# Tuning a helical minibinder against an Umbelopsis EF-hand protein

The surface this binder covered, on an EF-hand domain-containing protein from Umbelopsis, was mostly helical, with patches of methionine, leucine and alanine bordered by charged side chains. The 86-residue minibinder laid two helices across it.

Target sequence: MAMAHQPLNEFEIEEARECFKTLDPESKGVTATELMEAMRALGKIYSDEDVQRMISSADKHGKGRVDFQDFLALLENQKAKGSHEAAFVEVFEAMDSDKDGSITVQDIANYMASRGERMPEEEIKEMVHAADVSGDGRVNYEEFVKILTPSRINTTTFL

Starting binder: PSLIERLREELKEEARNFIVALAQYVYVEIVRREYYEKNYDDDSEEVREVIEFLERLEELFARKLRRALGKFRAALRELKKAEAAQ

Co-folded model of the target and the binder:
């Protein structure tokens, strides 16, 4: 059965506004294609009905572009559908460099260094320990998912 | 709850927020790379606009990740300071 529609709270709306301003810095609106790629990048599930809604929204202004209110409505619909499980798997596999089923302190350190942020390994160990993950500075898939999806009913993993 | 207990709970929350921000950033990067690989030889304006769009999105999540790291570091400093005063 379809899940109940849950409105976005004020924090989620503010994050959506920041995201949309980044996507549409000139306030021209966002094309349906750009919106679909954004939703995919945010790990959101969307159906053929959602695609038709995006296209219809883009047409209502005669410019082929979706505005912020249309973006909010889409995010509210996606909130009820939950997280895209394939996204969690793809991230975990990208970070688990030796494919042993765990993301290590070194994996996190290497990834952050590639982005110009040096984190001492002791800092990462403290972070992993503080996050209440079991094990010796390693994060297995179940722990990873638990951190990303604190509630099955109300997902907050992306946005 | 004691000051130390409260600061440990705040550190736990910020550590989890960092892991979430990291996962979000990694996934945006994966999507951008896949789009590049799929469209690397397409010179159309439409493809160029989508690439720029995804680059802006990736930059947004990079900023969110850096903010999350900063909050974690602040929480860790506060806990360490309180533990040293104990």
């Amino acid at each position: 059965m379809a899940m109940a529609h849950q409105p976005l709270n004020e924090f989620e709306i503010e994050e959506a506004r920041e995201c949309f301003k980044t996507l549409d810095p000139e306030s021209k609106g966002v094309t349906a294609t750009e919106l679909m790629e954004a939703m995919r990048a945010l790990g959101k599930i969307y159906s053929d009905e959602d695609v038709q809604r995006m296209i219809s929204s883009a047409d209502k202004h005669g410019k082929g572009r979706v505005d912020f209110q249309d973006f909010l409505a889409l995010l509210e619909n996606q909130k009820a559908k939950g997280s895209h499980e394939a996204a969690f798997v793809e991230v975990f596999e990208a970070m688990d460099s030796d494919k042993d089923g765990s993301i290590t302190v070194q994996d996190i350190a290497n990834y952050m260094a590639s982005r110009g942020e040096r984190m001492p390994e002791e800092e990462i160990k403290e972070m992993v320990h503080a996050a209440d993950v079991s094990g010796d500075g390693r994060v297995n898939y179940e722990e990873f998912v638990k951190i990303l999806t604190p509630s099955r009913i109300n997902t907050t993993t992306f946005l | 709850p004691s000051l130390i207990e409260r600061l440990r709970e705040e550190l736990k929350e910020e550590a989890r927020n960092f892991i979430v921000a990291l996962a979000q950033y990694v996934y945006v990067e994966i999507v951008r790379r896949e789009y590049y690989e799929k469209n690397y030889d397409d010179d159309s304006e439409e493809v160029r606009e989508v690439i720029e769009f995804l680059e802006r999105l990736e930059e947004l999540f990079a900023r969110k990740l850096r903010r999350a790291l900063g909050k974690f570091r602040a929480a860790l400093r506060e806990l360490k300071k309180a533990e040293a005063a104990q």

Every structure and binding effect here was computed, not measured. Each variant was built on the best design so far, the incumbent, and its substitutions carried forward only if it took over.

## 1. E49N and F53L

In the binder's second helix, Glu49 sat near the target's like-charged Glu34, while Phe53 rested on target Leu23, Val30, Glu34 and Ala38. Our model suggested that the pair enhanced recognition, making this the incumbent. Asn49 hydrogen-bonded to target Glu34, and Leu53 kept most of the ring's contacts. Relieving repulsion plausibly helped, though neither substitution was tested alone.

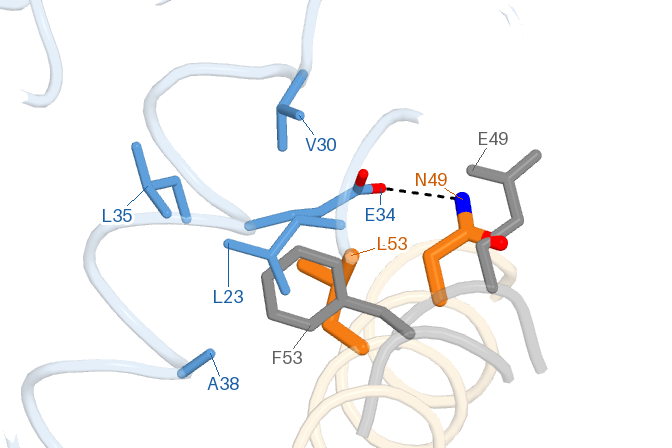
F53L and E49N beside target Leu23, Glu34 and Ala38, with old side chains gray, new ones orange and target residues blue. Here and below, any dashes link polar atoms that lie close in one sampled model; only those that persist from model to model count as bonds in the text.

## 2. R16I, L60F and R67K

Binder Arg16 touched target Ala131 and Ile147, Leu60 lay on Glu18, Cys19 and Thr22, and Arg67 paired with Glu18. The result was a predicted affinity gain, and all three carried forward. Ile16 met target Ala131 and Ile153, Phe60 extended to Glu15, and Lys67 kept the salt bridge. The ring's broader coverage may have contributed.

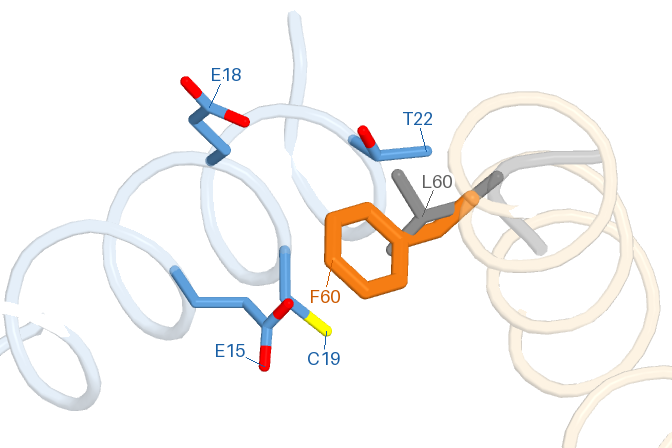
L60F against target Glu15, Glu18, Cys19 and Thr22.

## 3. Y25W, L54I and R73H

Binder Tyr25 hydrogen-bonded to target Arg115, Leu54 touched Ala38, and Arg73 engaged Glu123 and the Arg118 backbone. Compared with the incumbent, the variant was predicted to preserve affinity. Trp25 spread over target Met112, Arg115 and Glu117, while Ile54 and His73 only grazed the surface. Extra packing perhaps offset the lost polar bonds.

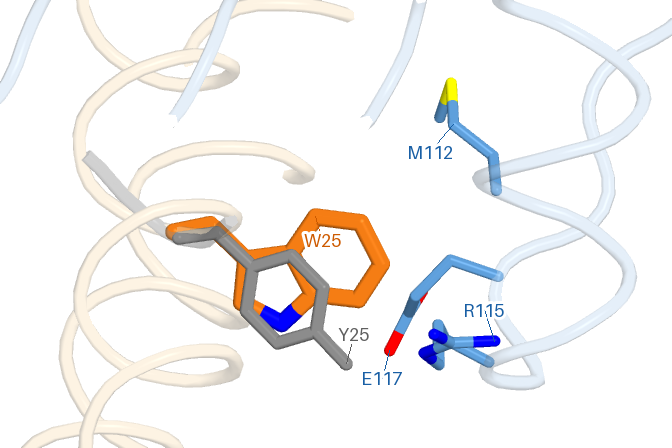
Y25W beside target Met112, Arg115 and Glu117.

## 4. F18L and Q24I

Binder Phe18 nestled among target Met112, Met119 and Met127, and Gln24 contacted Thr156 and Leu159 in the target's tail. Modelling suggested essentially unchanged recognition. Leu18 retained only Met127, and Ile24 found no lasting partner. Binder Leu22 picked up target Met112, possibly compensating.

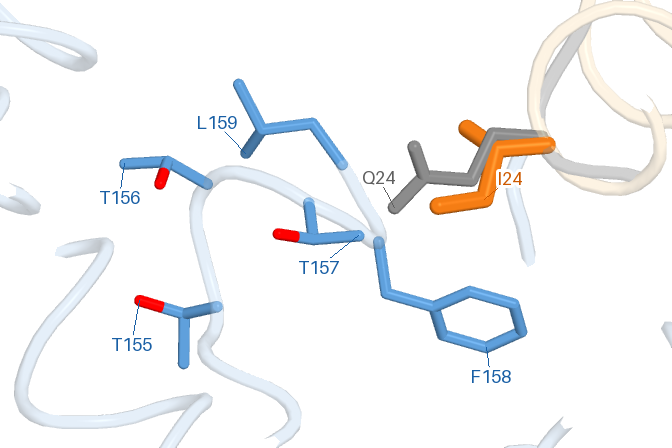
Q24I near the target's tail, Thr155 through Leu159.

## 5. V20L, Y27I and V28L

Binder Val20 touched target Leu148, and Val28 brushed Leu42. Binder Tyr27 hydrogen-bonded to the target's Leu42 backbone and lay against Leu42, Ala87, Val91 and Leu159. The variant gave a predicted affinity loss. Both new leucines added packing, but Ile27 kept only Ala87 and Val91, suggesting that its shorter reach was costly.

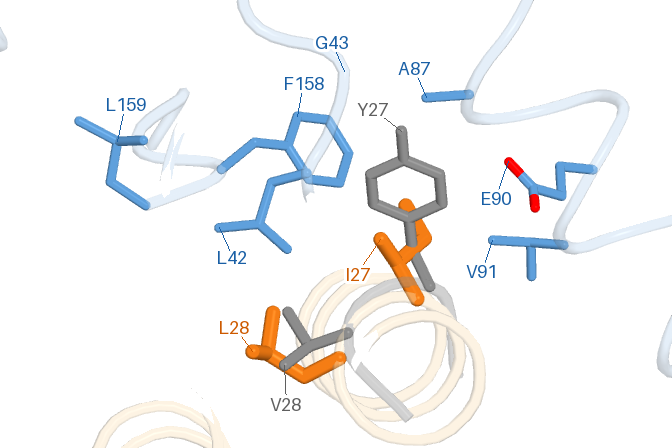
Y27I and V28L among target Leu42, Ala87, Val91 and Leu159.

## 6. Y27Q and A62G

Binder Tyr27 spanned target Leu42, Ala87, Val91 and Leu159, whereas Ala62 hardly reached Arg115. Affinity was predicted to stay at the incumbent's level. Gln27 preserved the backbone hydrogen bond and the Val91 and Leu159 contacts, so an aromatic ring appeared dispensable. Gly62 remained peripheral.

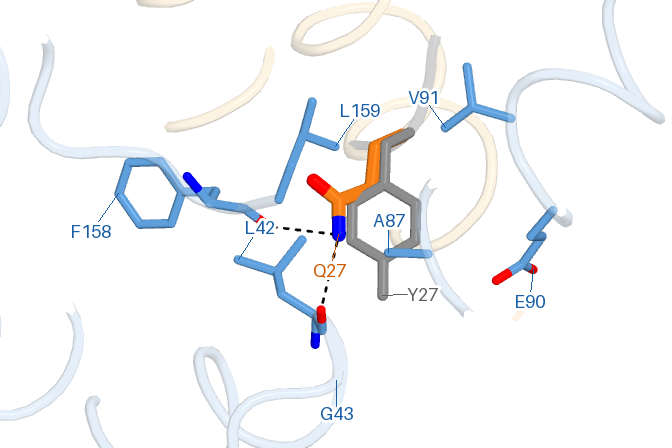
Y27Q with target Leu42, Val91 and Leu159.

## 7. L22V and L69H

Binder Leu22 leaned on target Met95, and Leu69 on Glu117 and Met119. Our model indicated no real effect on recognition. Val22 made only glancing contacts, while His69 hydrogen-bonded to target Glu123. That bond may have balanced the reduced packing.

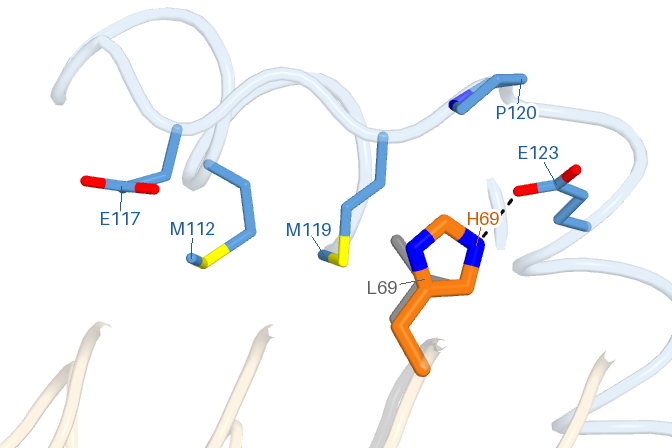
L69H near target Glu117, Met119 and Glu123.

## 8. Y27N, V50L and K64A

Binder Tyr27 linked target Leu42 with Val91 and Leu159, Val50 covered Glu34, Glu37 and Ala38, and Lys64 paired with Glu15. Predicted affinity fell. Asn27 bonded to the backbone of target Arg40 and Ala41 but lost Leu42, Ala87 and Leu159. Leu50 gave up target Ala38, Ala64 lost the salt bridge, and binder Asn49 released target Glu34. Any of these losses could have mattered.

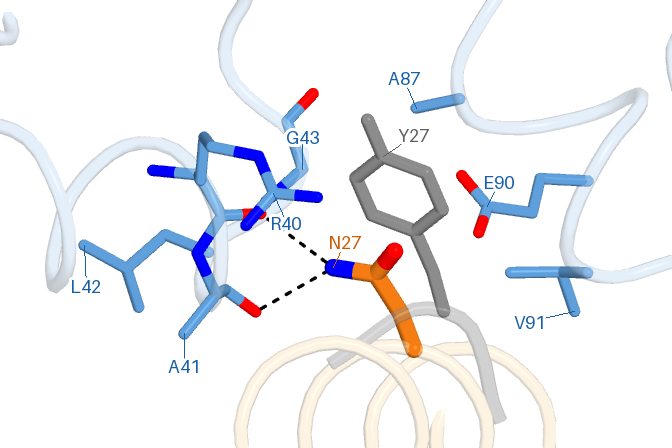
Y27N beside target Arg40, Ala41, Leu42 and Val91.

## 9. K12R, L57P and L69K

Binder Lys12 paired with target Asp132, Leu57 contacted Leu23, Leu42 and Phe158, and Leu69 touched Glu117 and Met119. Relative to the incumbent, this set was predicted to reduce affinity. Lys69 gained a salt bridge to target Glu117, but Arg12 made none, and Pro57 kept only Leu23. Proline, which lacks the backbone NH that stabilizes a helix, was a likely culprit.

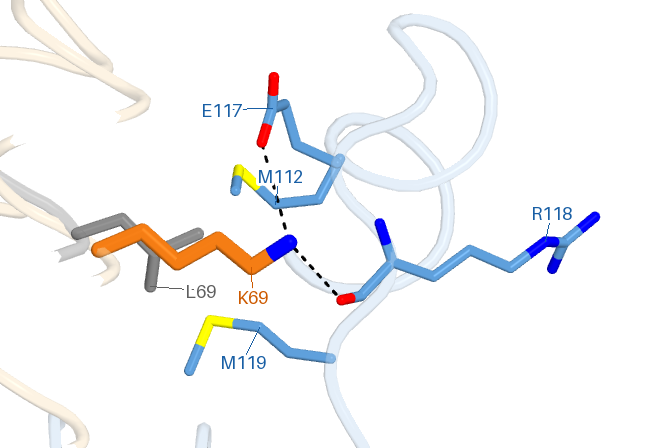
L69K with target Glu117, Arg118 and Met119.

## 10. A15E, Y25D and V50Y

Binder Ala15 fitted against target Met127, Ala130 and Ala131, Tyr25 against Arg115, and Val50 against Glu34, Glu37 and Ala38. The model suggested severely hindered recognition. It could not place the binder reliably, leaving no contacts to interpret. Crowding at positions 15 and 50, or burial of the new charges, might have been responsible.

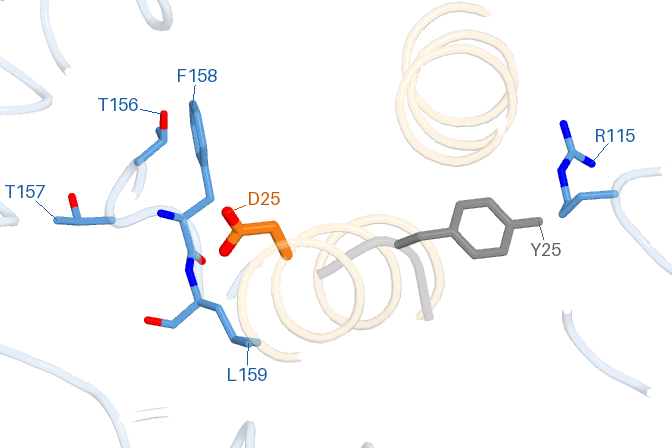
Y25D, overlaid on the incumbent's pose, with target Arg115 and Thr156 through Leu159.

## 11. I19P, V20A and L57F

Binder Ile19 touched target Met127 and Ile147, Val20 met Leu148, and Leu57 met Leu23, Leu42 and Phe158. The prediction was affinity parity. Pro19 kept its partners and Ala20 receded, while Phe57 reached further, to target Cys19, Leu35 and Met39. Fuller hydrophobic packing may have paid for any strain from the proline.

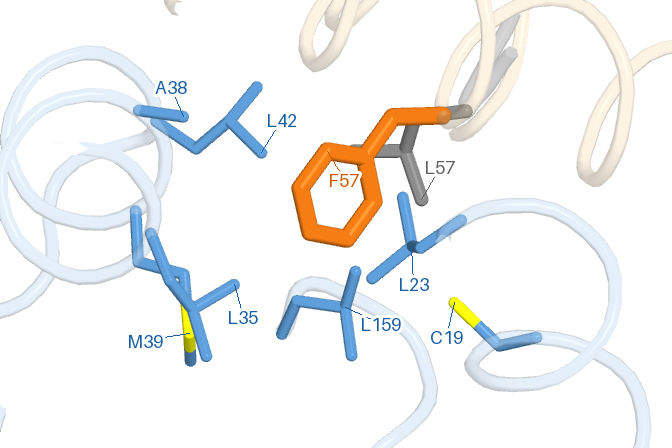
L57F amid target Cys19, Leu23, Leu35, Met39 and Leu42.

## 12. L11W, V31D and K64L

Binder Leu11 rested on target Ala130, Val31 on Ala41 and Leu42, and Lys64 on Glu15. Against the incumbent, affinity was predicted to drop. The binder shifted, with Trp11 adding target His129 and Leu64 moving to Phe11 and Glu12. Asp31 bonded to the target's Gly43 backbone but approached Glu90. That repulsion and the lost salt bridges to target Glu15 and Asp132 were plausible causes.

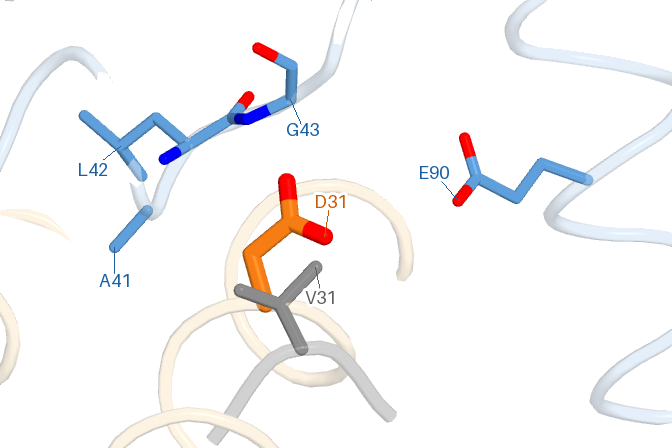
V31D near target Ala41, Leu42, Gly43 and Glu90.

## 13. Y25F, L57V and F60A

Binder Tyr25 bonded to target Arg115, Leu57 touched Leu23, Leu42 and Phe158, and Phe60 covered Glu15, Glu18, Cys19 and Thr22. Our model suggested that recognition suffered greatly. Phe25 lay against target Tyr111 and Arg115, but Val57 and Ala60 scarcely reached the surface. Shrinking two neighbors on one helical face probably hollowed out the interface.

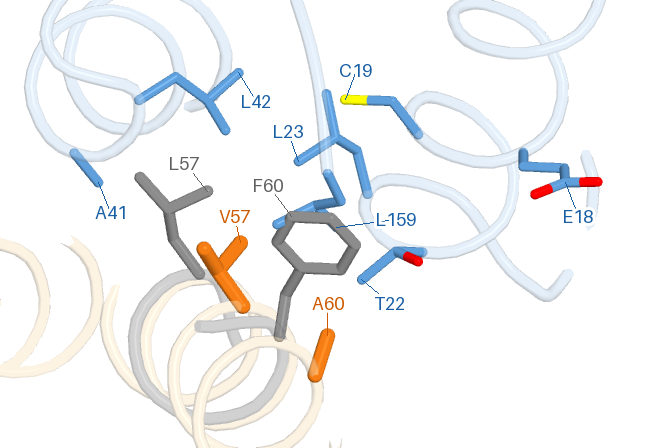
F60A and L57V facing target Cys19, Thr22, Leu23 and Leu42.

## 14. A23P, E46Y and L53P

Binder Ala23 sat on target Phe144 and Leu148, Glu46 skimmed target Glu34, and Leu53 covered Leu23, Val30, Glu34 and Ala38. The outcome was a predicted affinity loss. Pro23 traded Leu148 for Val91, Tyr46 found no stable contact, and Pro53 largely withdrew. Lost packing and two prolines within helices offered the likeliest explanation.

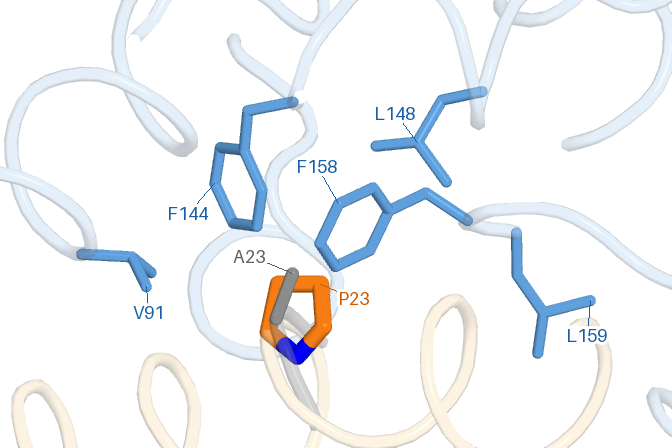
A23P beside target Val91, Phe144 and Leu148.

## 15. Y25F and I30E

Binder Tyr25 hydrogen-bonded to target Arg115, and Ile30 touched Glu90 and Ala94. The pair was predicted to maintain the incumbent's affinity. Phe25 packed against target Tyr111 and Arg115, so the hydroxyl seemed optional. Glu30 sat near target Glu90, and the contacts did not explain why that like charge was tolerated.

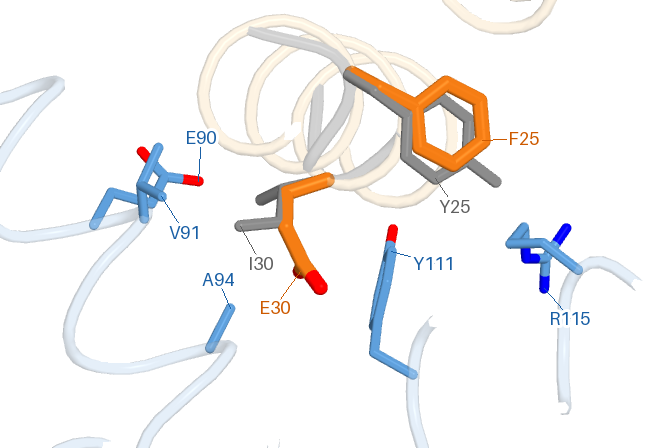
I30E and Y25F with target Glu90, Ala94, Tyr111 and Arg115.

## 16. E10R and L53A

Binder Glu10 had no consistent partner, while Leu53 lay on target Leu23, Val30, Glu34 and Ala38. Modelling pointed to poorer recognition. Arg10 also stayed unengaged, and Ala53 merely brushed Leu23. The missing bulk at position 53 was the probable cause, although the charge reversal could not be excluded.

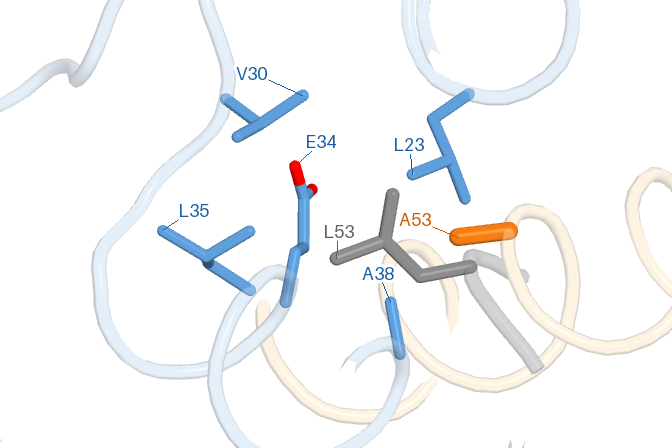
L53A opposite target Leu23, Val30, Glu34 and Ala38.

## 17. V20I and Y27F

Binder Val20 contacted target Leu148, and Tyr27 held the Leu42 backbone by a hydrogen bond. Predicted affinity came out about level. Ile20 added target Asn154 and Thr156, while Phe27 kept the tyrosine's packing without the bond. Reach may have mattered more at position 27: glutamine and phenylalanine both still met target Leu42 and Leu159, whereas isoleucine and asparagine did not.

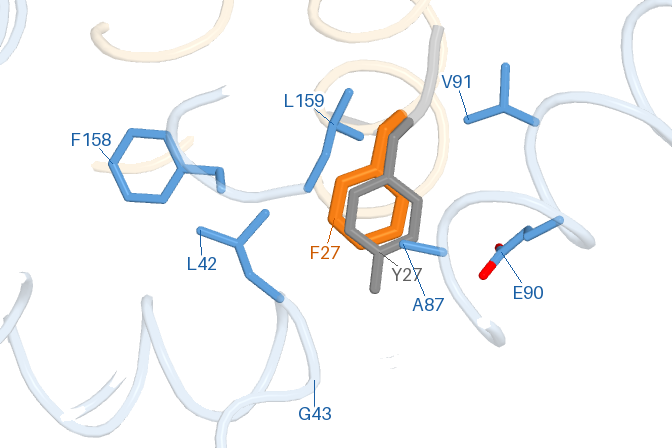
Y27F among target Leu42, Ala87, Val91 and Leu159.

## 18. E34T, E46Y and K80R

The binder's own Glu34 lay near target Glu90, its Glu46 grazed target Glu34, and its Lys80 paired with Glu126. Compared with the incumbent, the variant was predicted to enhance affinity, and it took over. Thr34 made no persistent contact, Tyr46 settled on target Thr33, Glu34 and Glu37, and Arg80 kept the salt bridge. Removing acids near acids plausibly helped. Tyr46 had found no partner in variant 14, so its packing apparently depended on context.

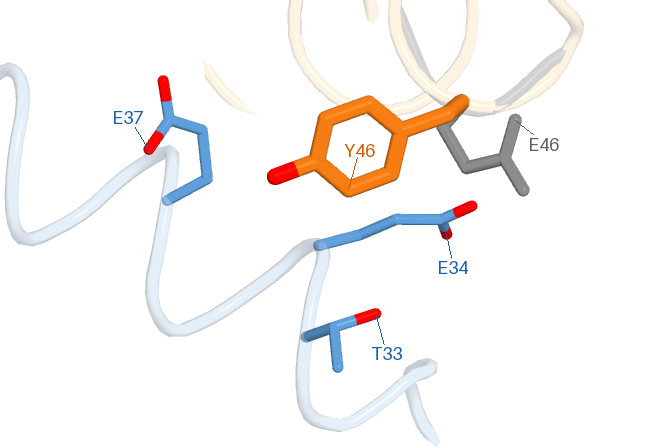
E46Y against target Thr33, Glu34 and Glu37.

## What this target wants from a binder

The best design was variant 18, predicted to bind far better than the start. It combined R16I, E34T, E46Y, E49N, F53L, L60F, R67K and K80R.

Final binder: PSLIERLREELKEEAINFIVALAQYVYVEIVRRTYYEKNYDDDSEYVRNVIELLERLEEFFARKLRKALGKFRAALRELRKAEAAQ

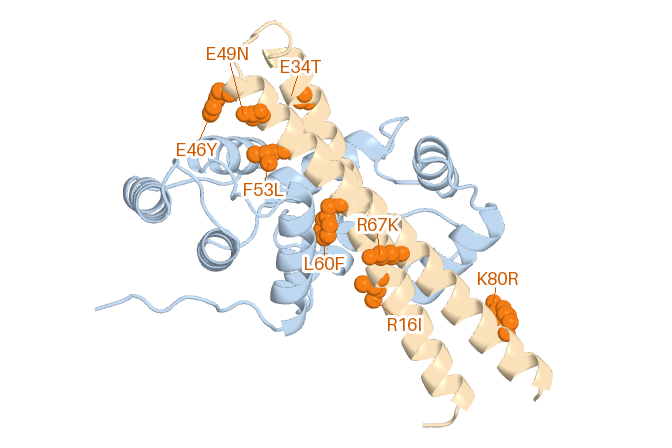
The final complex, with the target pale blue, the binder pale orange and side chains changed from the start as orange spheres.

Substitutions always came in groups, so individual preferences remained inferences. The predictions most clearly favored substantial hydrophobic side chains on the binder's second helix: leucine at 53, leucine or phenylalanine at 57 and phenylalanine at 60, covering the patch around target Cys19 and Leu23. On the first helix, they favored an aromatic residue at 25 beside target Arg115, and a side chain at 27 long enough to reach target Leu42 and Leu159.

Around the acidic rim, they favored neutral residues at binder positions 34, 46 and 49, and the best design kept positive partners for target Glu15, Glu123, Glu126 and Asp132. They disfavored variants with small residues or proline in the second helix's hydrophobic stretch, aspartate at 31, no lysine at 64, or acids at 15 and 25 combined with tyrosine at 50.